Student: The target is UPF0147 protein MK1586 from Methanopyrus kandleri: MSEARQQSSSEGGGDLSDYEEKFEQCCTLLEQRIIQDDQIPRNVRRAAKQAIEALKEEGQSPGVRASTAISTLEEVVNDQNTPEYARTVLLQVIATLEQVKDEV

The starting nanobody is: QVQLQESGGGLVQPGGSLRLSCAASGSTFSIYNVGWYRQAPGKQREPVAISLSDGGTAYAEPVKGRFTISRDNAQNKVYLQMNSLKPEDTAVYYCWLLDDSTNTLSWGQGTQVTVSS

How does it sit?

Tutor: Mostly along one target helix. Its framework residues Tyr37, Arg45 and Pro47 meet the target's Glu84, Arg87, Thr88 and Leu91, while CDR2 covers the stretch from Leu91 to Gln99. CDR1 reaches Gln92, CDR3 reaches Thr88 and Arg33, and the binder's Lys64 forms a salt bridge with Glu74. Numbering is sequential along each chain, rather than by an antibody scheme. All structures and outcomes here are computed predictions, untested by experiment.

Student: Each candidate edits the template, the best binder so far. Ser53 in CDR2 has no steady target contact. Is Ser53→Pro likely to harm binding?

Tutor: No, it is likely beneficial, and this becomes the template. Proline makes no steady contact either, so contacts don't explain the gain. Its ring may stiffen the loop in a useful shape.

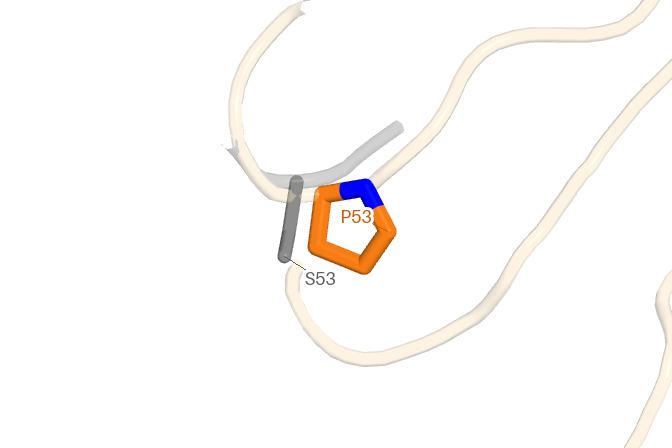
Ser53→Pro, with the old side chain gray and the new one orange; target residues, blue in these close-ups, are too distant to appear. Each close-up shows one of several predicted models, with close polar atoms joined by dashes; the text counts only contacts that most of the models share.

Student: In CDR3, Asp100 grazes the target's Arg33 and Gln92, while Asn103 packs against and hydrogen-bonds to Arg33. Would Asp100→Lys with Asn103→Gly change binding?

Tutor: Yes, predicted binding is far weaker. Neither new residue holds a contact, and the binder's Asn33 and Leu105 lose packing, though Asp54 gains a backbone hydrogen bond. Lysine may repel Arg33 and glycine may loosen the loop, but their effects can't be separated.

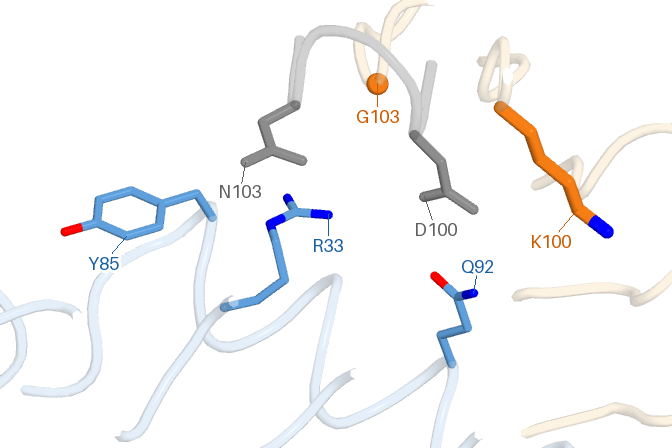
Asp100→Lys and Asn103→Gly beside the target's Arg33, Tyr85 and Gln92.

Student: Gly56 in CDR2 lightly touches the target's Ala95 and Gln99. Does Gly56→Phe favour or disfavour complex formation?

Tutor: It is predicted to disfavour it heavily, and no reliable binding arrangement emerges. The loop may need glycine's backbone freedom, or lack room for a ring.

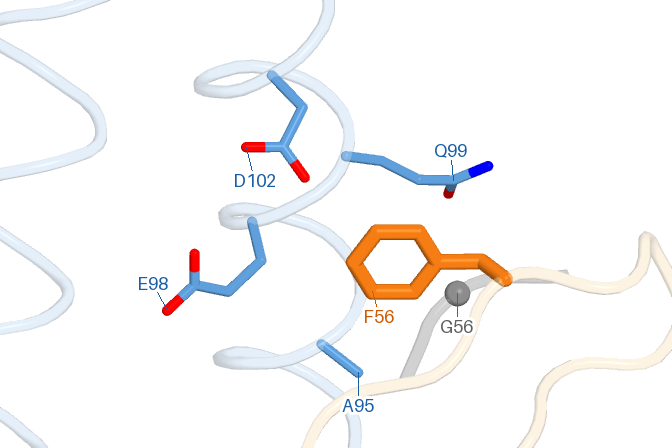
Gly56→Phe with the target's Ala95, Glu98 and Gln99.

Student: Ala58 in CDR2 rests on the target's Ile94 and Ala95, and Asn103 bonds to Arg33. Does Ala58→Ile with Asn103→Gln disrupt association?

Tutor: Yes, severely in the prediction, which cannot place the binder with confidence. Isoleucine may overfill a snug spot, although the longer glutamine could also be responsible.

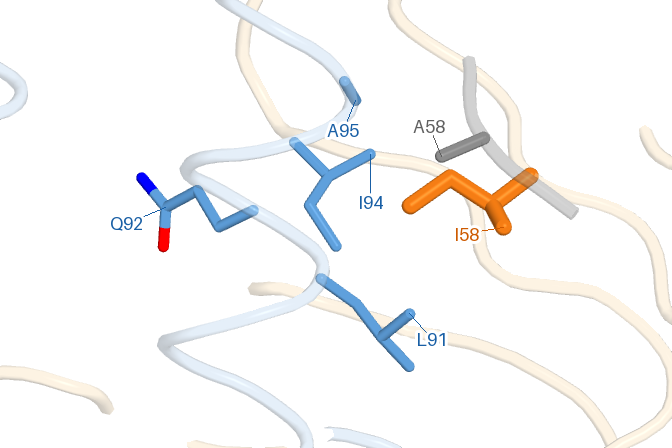
Ala58→Ile near the target's Leu91, Ile94 and Ala95.

Student: Is Asn103→Ser, at that same contact with the target's Arg33, likely to be harmful?

Tutor: No, it is likely neutral, and the template stays. Serine only brushes Arg33 and Tyr85, which suggests the asparagine's hydrogen bond is dispensable.

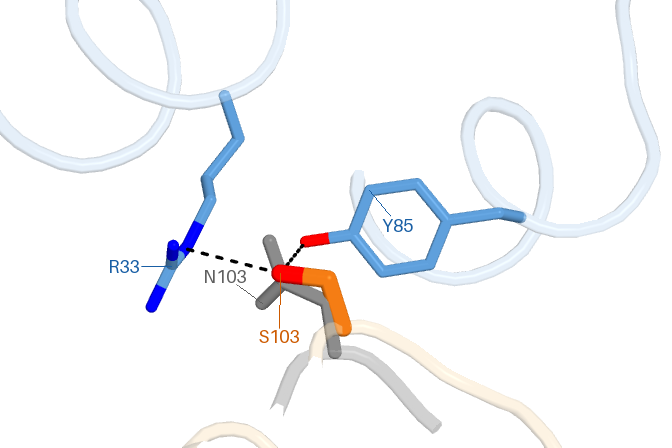
Asn103→Ser facing the target's Arg33 and Tyr85.

Student: Gly56 skims the target's Ala95 and Gln99, and Leu105 in CDR3 packs against Thr88. Would Gly56→His with Leu105→Asp bind any differently?

Tutor: Yes, far more weakly by prediction, with no dependable pose. Histidine puts another ring at 56, while aspartate replaces nonpolar packing with a negative charge near the target's Glu84. Either could account for it.

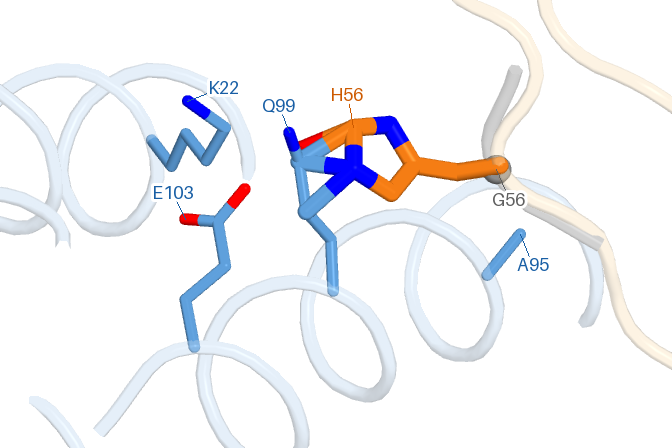
Gly56→His with the target's Lys22, Ala95 and Gln99.

Student: Gly55 in CDR2 just reaches the target's Gln99, and Leu98 in CDR3 grazes Thr88 and Gln92. Is the complex favoured by Gly55→Asp with Leu98→Pro?

Tutor: It is expected to be strongly disfavoured, and the binder's placement becomes uncertain. Both edits restrict the backbone, and proline also removes an amide hydrogen, so either loop might be distorted.

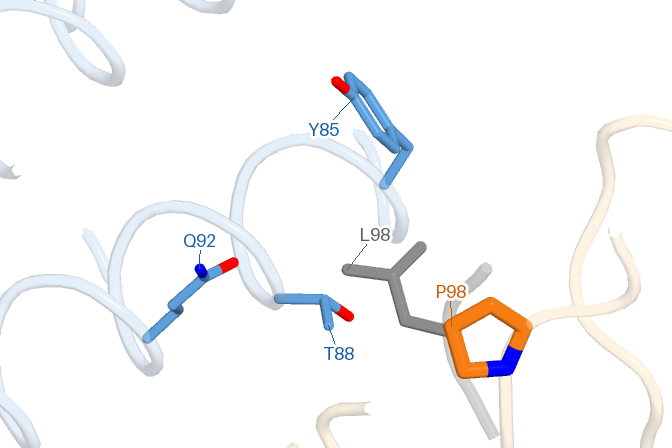
Leu98→Pro, overlaid on the template's pose, near the target's Tyr85, Thr88 and Gln92.

Student: Does Leu98→Trp, at that light contact with Thr88 and Gln92, disrupt association?

Tutor: Yes, predicted association is weaker. Tryptophan does pack against the target's Thr88 and Val89, but the binder's Leu105 loses its packing on Thr88 and Asp54 its hydrogen bond to Gln99. The large ring may make room for itself by shifting the binder.

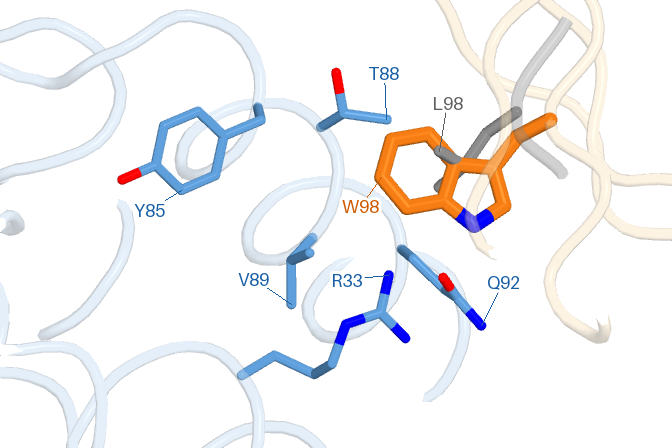
Leu98→Trp among the target's Tyr85, Thr88, Val89 and Gln92.

Student: Ala58 sits against the target's Ile94 and Ala95. Is Ala58→Gly likely to hurt?

Tutor: Yes, it is likely harmful. Glycine keeps only a faint touch on Ala95, and the binder's Pro47 stops packing against Leu91. Alanine's methyl group apparently helps seat the binder on this hydrophobic patch.

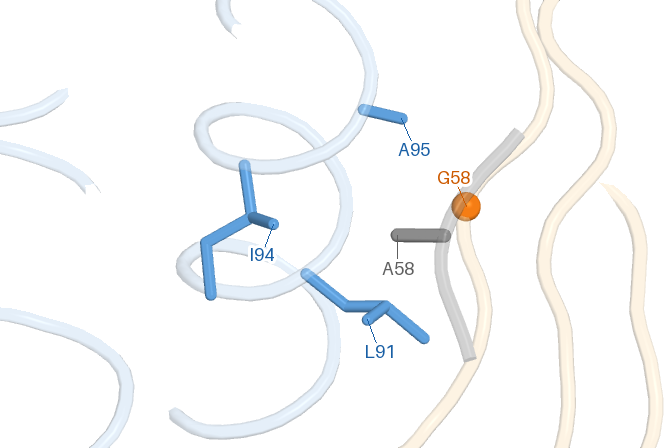
Ala58→Gly opposite the target's Leu91, Ile94 and Ala95.

Student: Would Gly56→Tyr, again beside the target's Ala95 and Gln99, alter binding?

Tutor: Yes, it is predicted to bind much more weakly, without a convincing pose. Tyrosine fares like phenylalanine despite its hydroxyl, pointing to bulk or backbone shape as the problem.

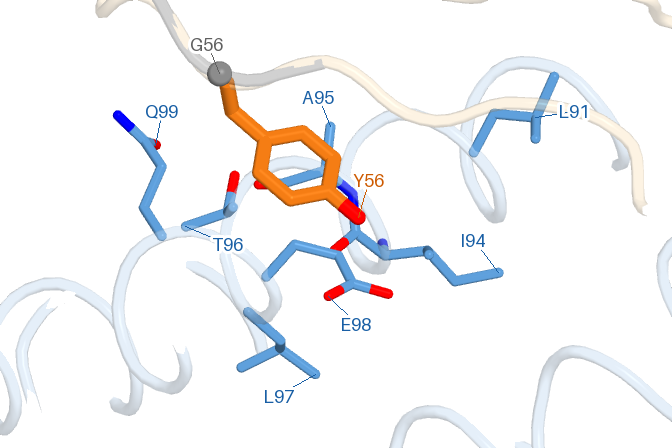
Gly56→Tyr, overlaid on the template's pose, by the target's Ala95, Glu98 and Gln99.

Student: The binder's Asn33 in CDR1 packs against and hydrogen-bonds to the target's Gln92, and Asp54 in CDR2 bonds to Gln99. Do Asn33→Ser and Asp54→Glu together favour or disfavour the complex?

Tutor: Neither; predicted formation is about the same, so the template stands. Both hydrogen bonds fade to slight contacts, while the binder's Leu98 now packs against Gln92. That may compensate, or the bonds may add little over bonding to water.

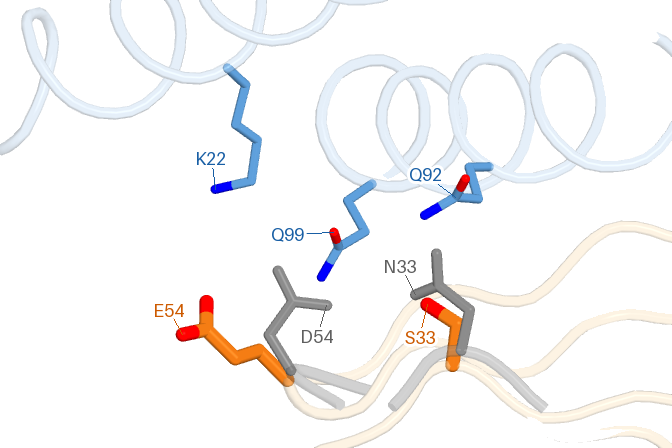
Asn33→Ser and Asp54→Glu with the target's Lys22, Gln92 and Gln99.

Student: Asn103 bonds to the target's Arg33, and Leu105 leans on Thr88. Does Asn103→Ser with Leu105→Ile disrupt association?

Tutor: No, it is predicted to be essentially unaffected, and the template is kept. Here serine does hydrogen-bond to Arg33, isoleucine packs against Thr88, and the binder's Arg45 adds packing on Glu84. Both replacements seem to preserve the needed chemistry.

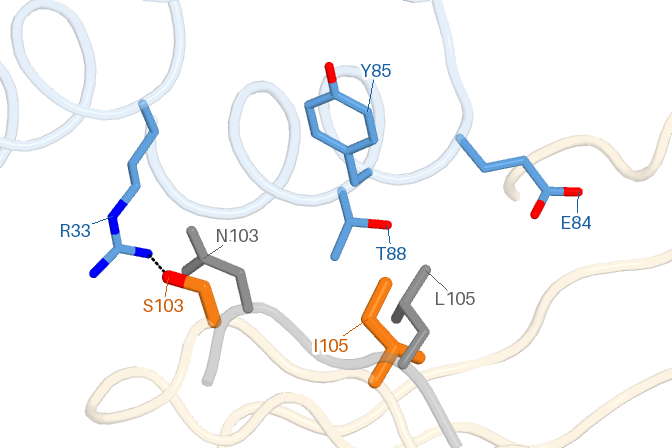
Asn103→Ser and Leu105→Ile near the target's Arg33, Glu84, Tyr85 and Thr88.

Student: Trp96 in CDR3 packs against the target's Thr88. Is Trp96→Asn likely to be harmful?

Tutor: No, it is likely beneficial, and Asn96 joins Pro53 in the template. Asparagine has no steady target contact, so no new interaction explains this. Removing the bulky ring may let neighbouring side chains settle against the helix.

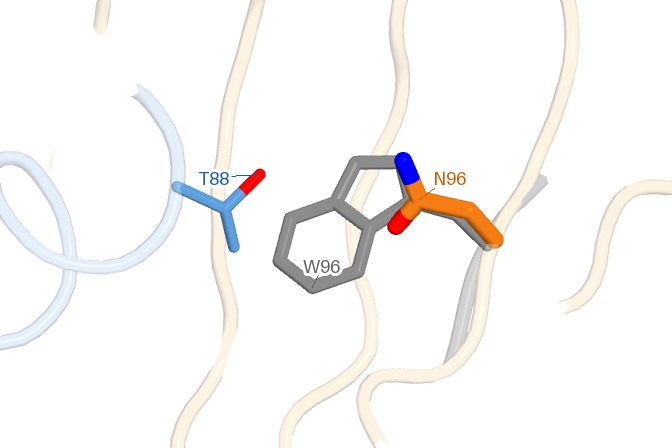
Trp96→Asn beside the target's Thr88.

Student: In this template, Thr57 in CDR2 brushes the target's Ala95 and Glu98, and Leu98 packs against Thr88. Would Thr57→Asn with Leu98→Phe bind differently?

Tutor: Yes, more strongly by prediction, and both edits are carried forward. Asn57 keeps the same light contacts, Phe98 covers the target's Thr88 and Val89, and the binder's Asp100 gains packing on Gln92. Phenylalanine may fit where tryptophan did not, being smaller and having Trp96 out of the way. Still, neither edit appears alone, so the credit stays with the pair.

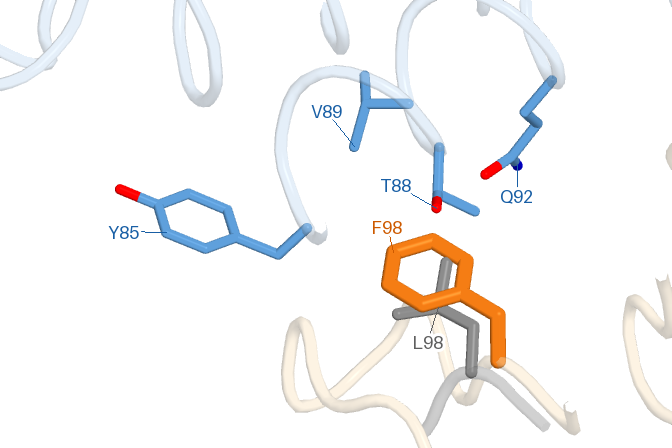
Leu98→Phe among the target's Tyr85, Thr88, Val89 and Gln92.

Student: Gly55 has only a glancing contact with the target's Gln99. Is complex formation favoured by Gly55→Tyr?

Tutor: It is sharply disfavoured in the prediction, which finds no trustworthy pose. Together with the earlier candidate containing Asp55, this suggests the turn needs glycine's flexibility or small size.

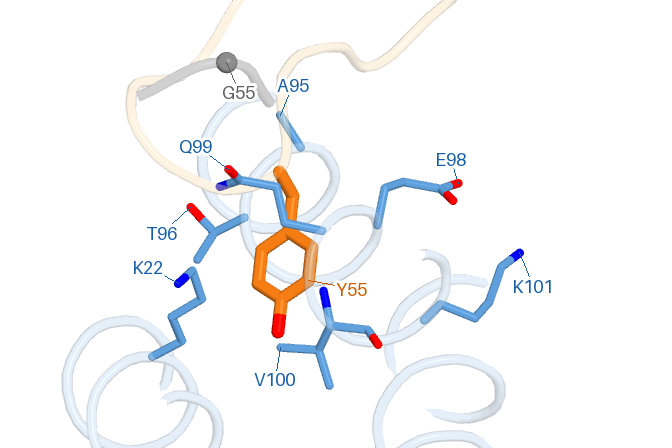
Gly55→Tyr, overlaid on the template's pose, near the target's Lys22, Thr96 and Gln99.

Student: Asp100 now hydrogen-bonds to and packs against the target's Gln92, with a backbone hydrogen bond to Arg33. Does Asp100→Ser disrupt association?

Tutor: Yes, predicted association is greatly weakened. Serine packs against the target's Gln25 instead, and the binder's Asp54 loses its bond to Gln99, suggesting a shifted pose. Aspartate probably anchors CDR3, its carboxylate accepting a hydrogen bond from Gln92 and its charge suiting nearby Arg33. That also fits the result with Lys100.

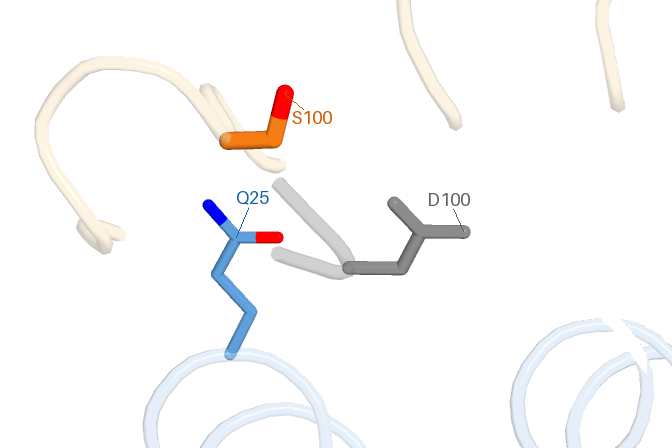
Asp100→Ser, with the template overlaid on the new pose, beside the target's Gln25.

Student: The binder's Asn33 bonds to the target's Gln92, while Asn103 bonds to Arg33 and packs against it and Tyr85. Is Asn33→Tyr with Asn103→Val likely to harm binding?

Tutor: Yes, it is likely very harmful. Tyrosine bonds to and packs against Gln92, but the binder's Asp100 loses both of its contacts there. Valine keeps the packing without the bond to Arg33. Tyrosine may be displacing Asp100, though valine's part can't be excluded.

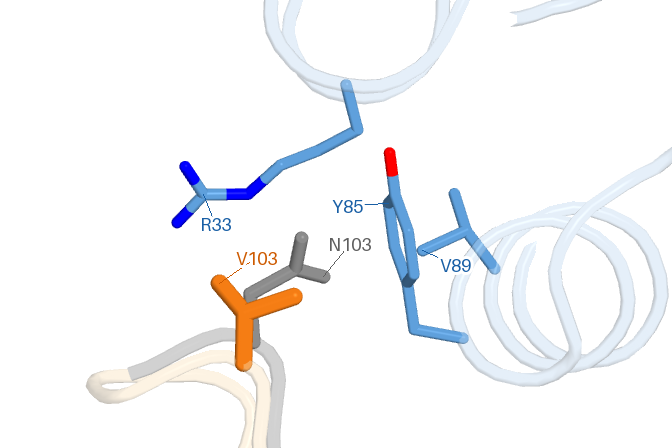
Asn103→Val near the target's Arg33, Tyr85 and Val89.

Student: Leu105 now packs against the target's Glu84, Tyr85 and Thr88. Would Leu105→Ile make a difference?

Tutor: Yes, predicted binding is weaker. Isoleucine retains Glu84 and Tyr85 but loses Thr88. It was tolerated alongside Ser103 in an earlier template, so its branching close to the backbone may fit less well in these changed surroundings.

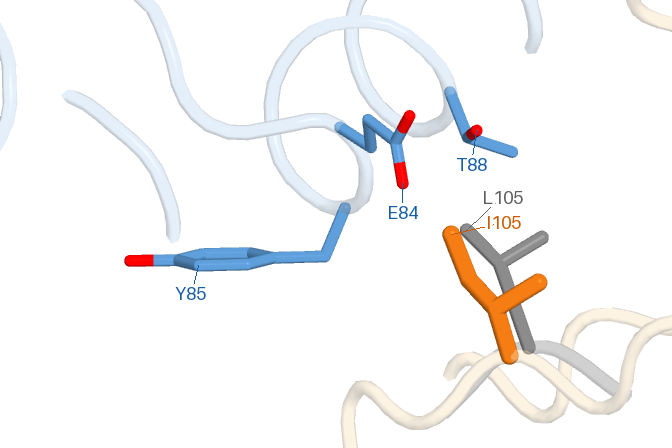
Leu105→Ile against the target's Glu84, Tyr85 and Thr88.

Student: Which design is best overall?

Tutor: The template carrying Ser53→Pro, Thr57→Asn, Trp96→Asn and Leu98→Phe. It has a confidently modelled interface and is predicted to bind far better than the start.

Its sequence is: QVQLQESGGGLVQPGGSLRLSCAASGSTFSIYNVGWYRQAPGKQREPVAISLPDGGNAYAEPVKGRFTISRDNAQNKVYLQMNSLKPEDTAVYYCNLFDDSTNTLSWGQGTQVTVSS

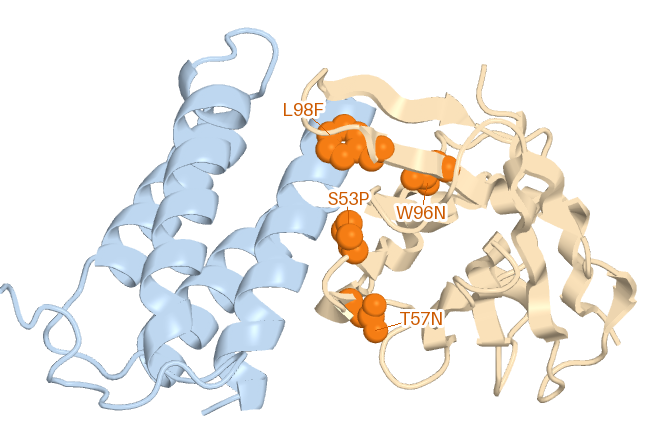
The final complex, with the target pale blue, the binder pale orange and the side chains that differ from the start as orange spheres.

Student: What does this target want from a binder?

Tutor: The predictions favour a close fit along its helix from Glu84 to Gln99. The binder's Pro47, Ile50, Leu52 and small Ala58 pack over the stretch from Leu91 to Thr96, while Phe98 and Leu105 cover Thr88 and its neighbours, with a smaller residue than tryptophan preferred at 96.

Among polar contacts, they favour aspartate at binder position 100, bridging the target's Gln92 and Arg33. Binder positions 33, 54 and 103 tolerated modest polar swaps in an earlier template. In the framework, Tyr37 hydrogen-bonds to Glu84 and Thr88, Gln44 bonds to Arg87, and Arg45 and Lys64 form salt bridges with Glu84 and Glu74, although no candidate tests these.

The predictions also favour proline at binder position 53 and glycine at 55 and 56. They argue against rings in place of those glycines, removing the methyl at 58, tryptophan at 98 alongside Trp96, and edits that cost Asp100 its hold on Gln92.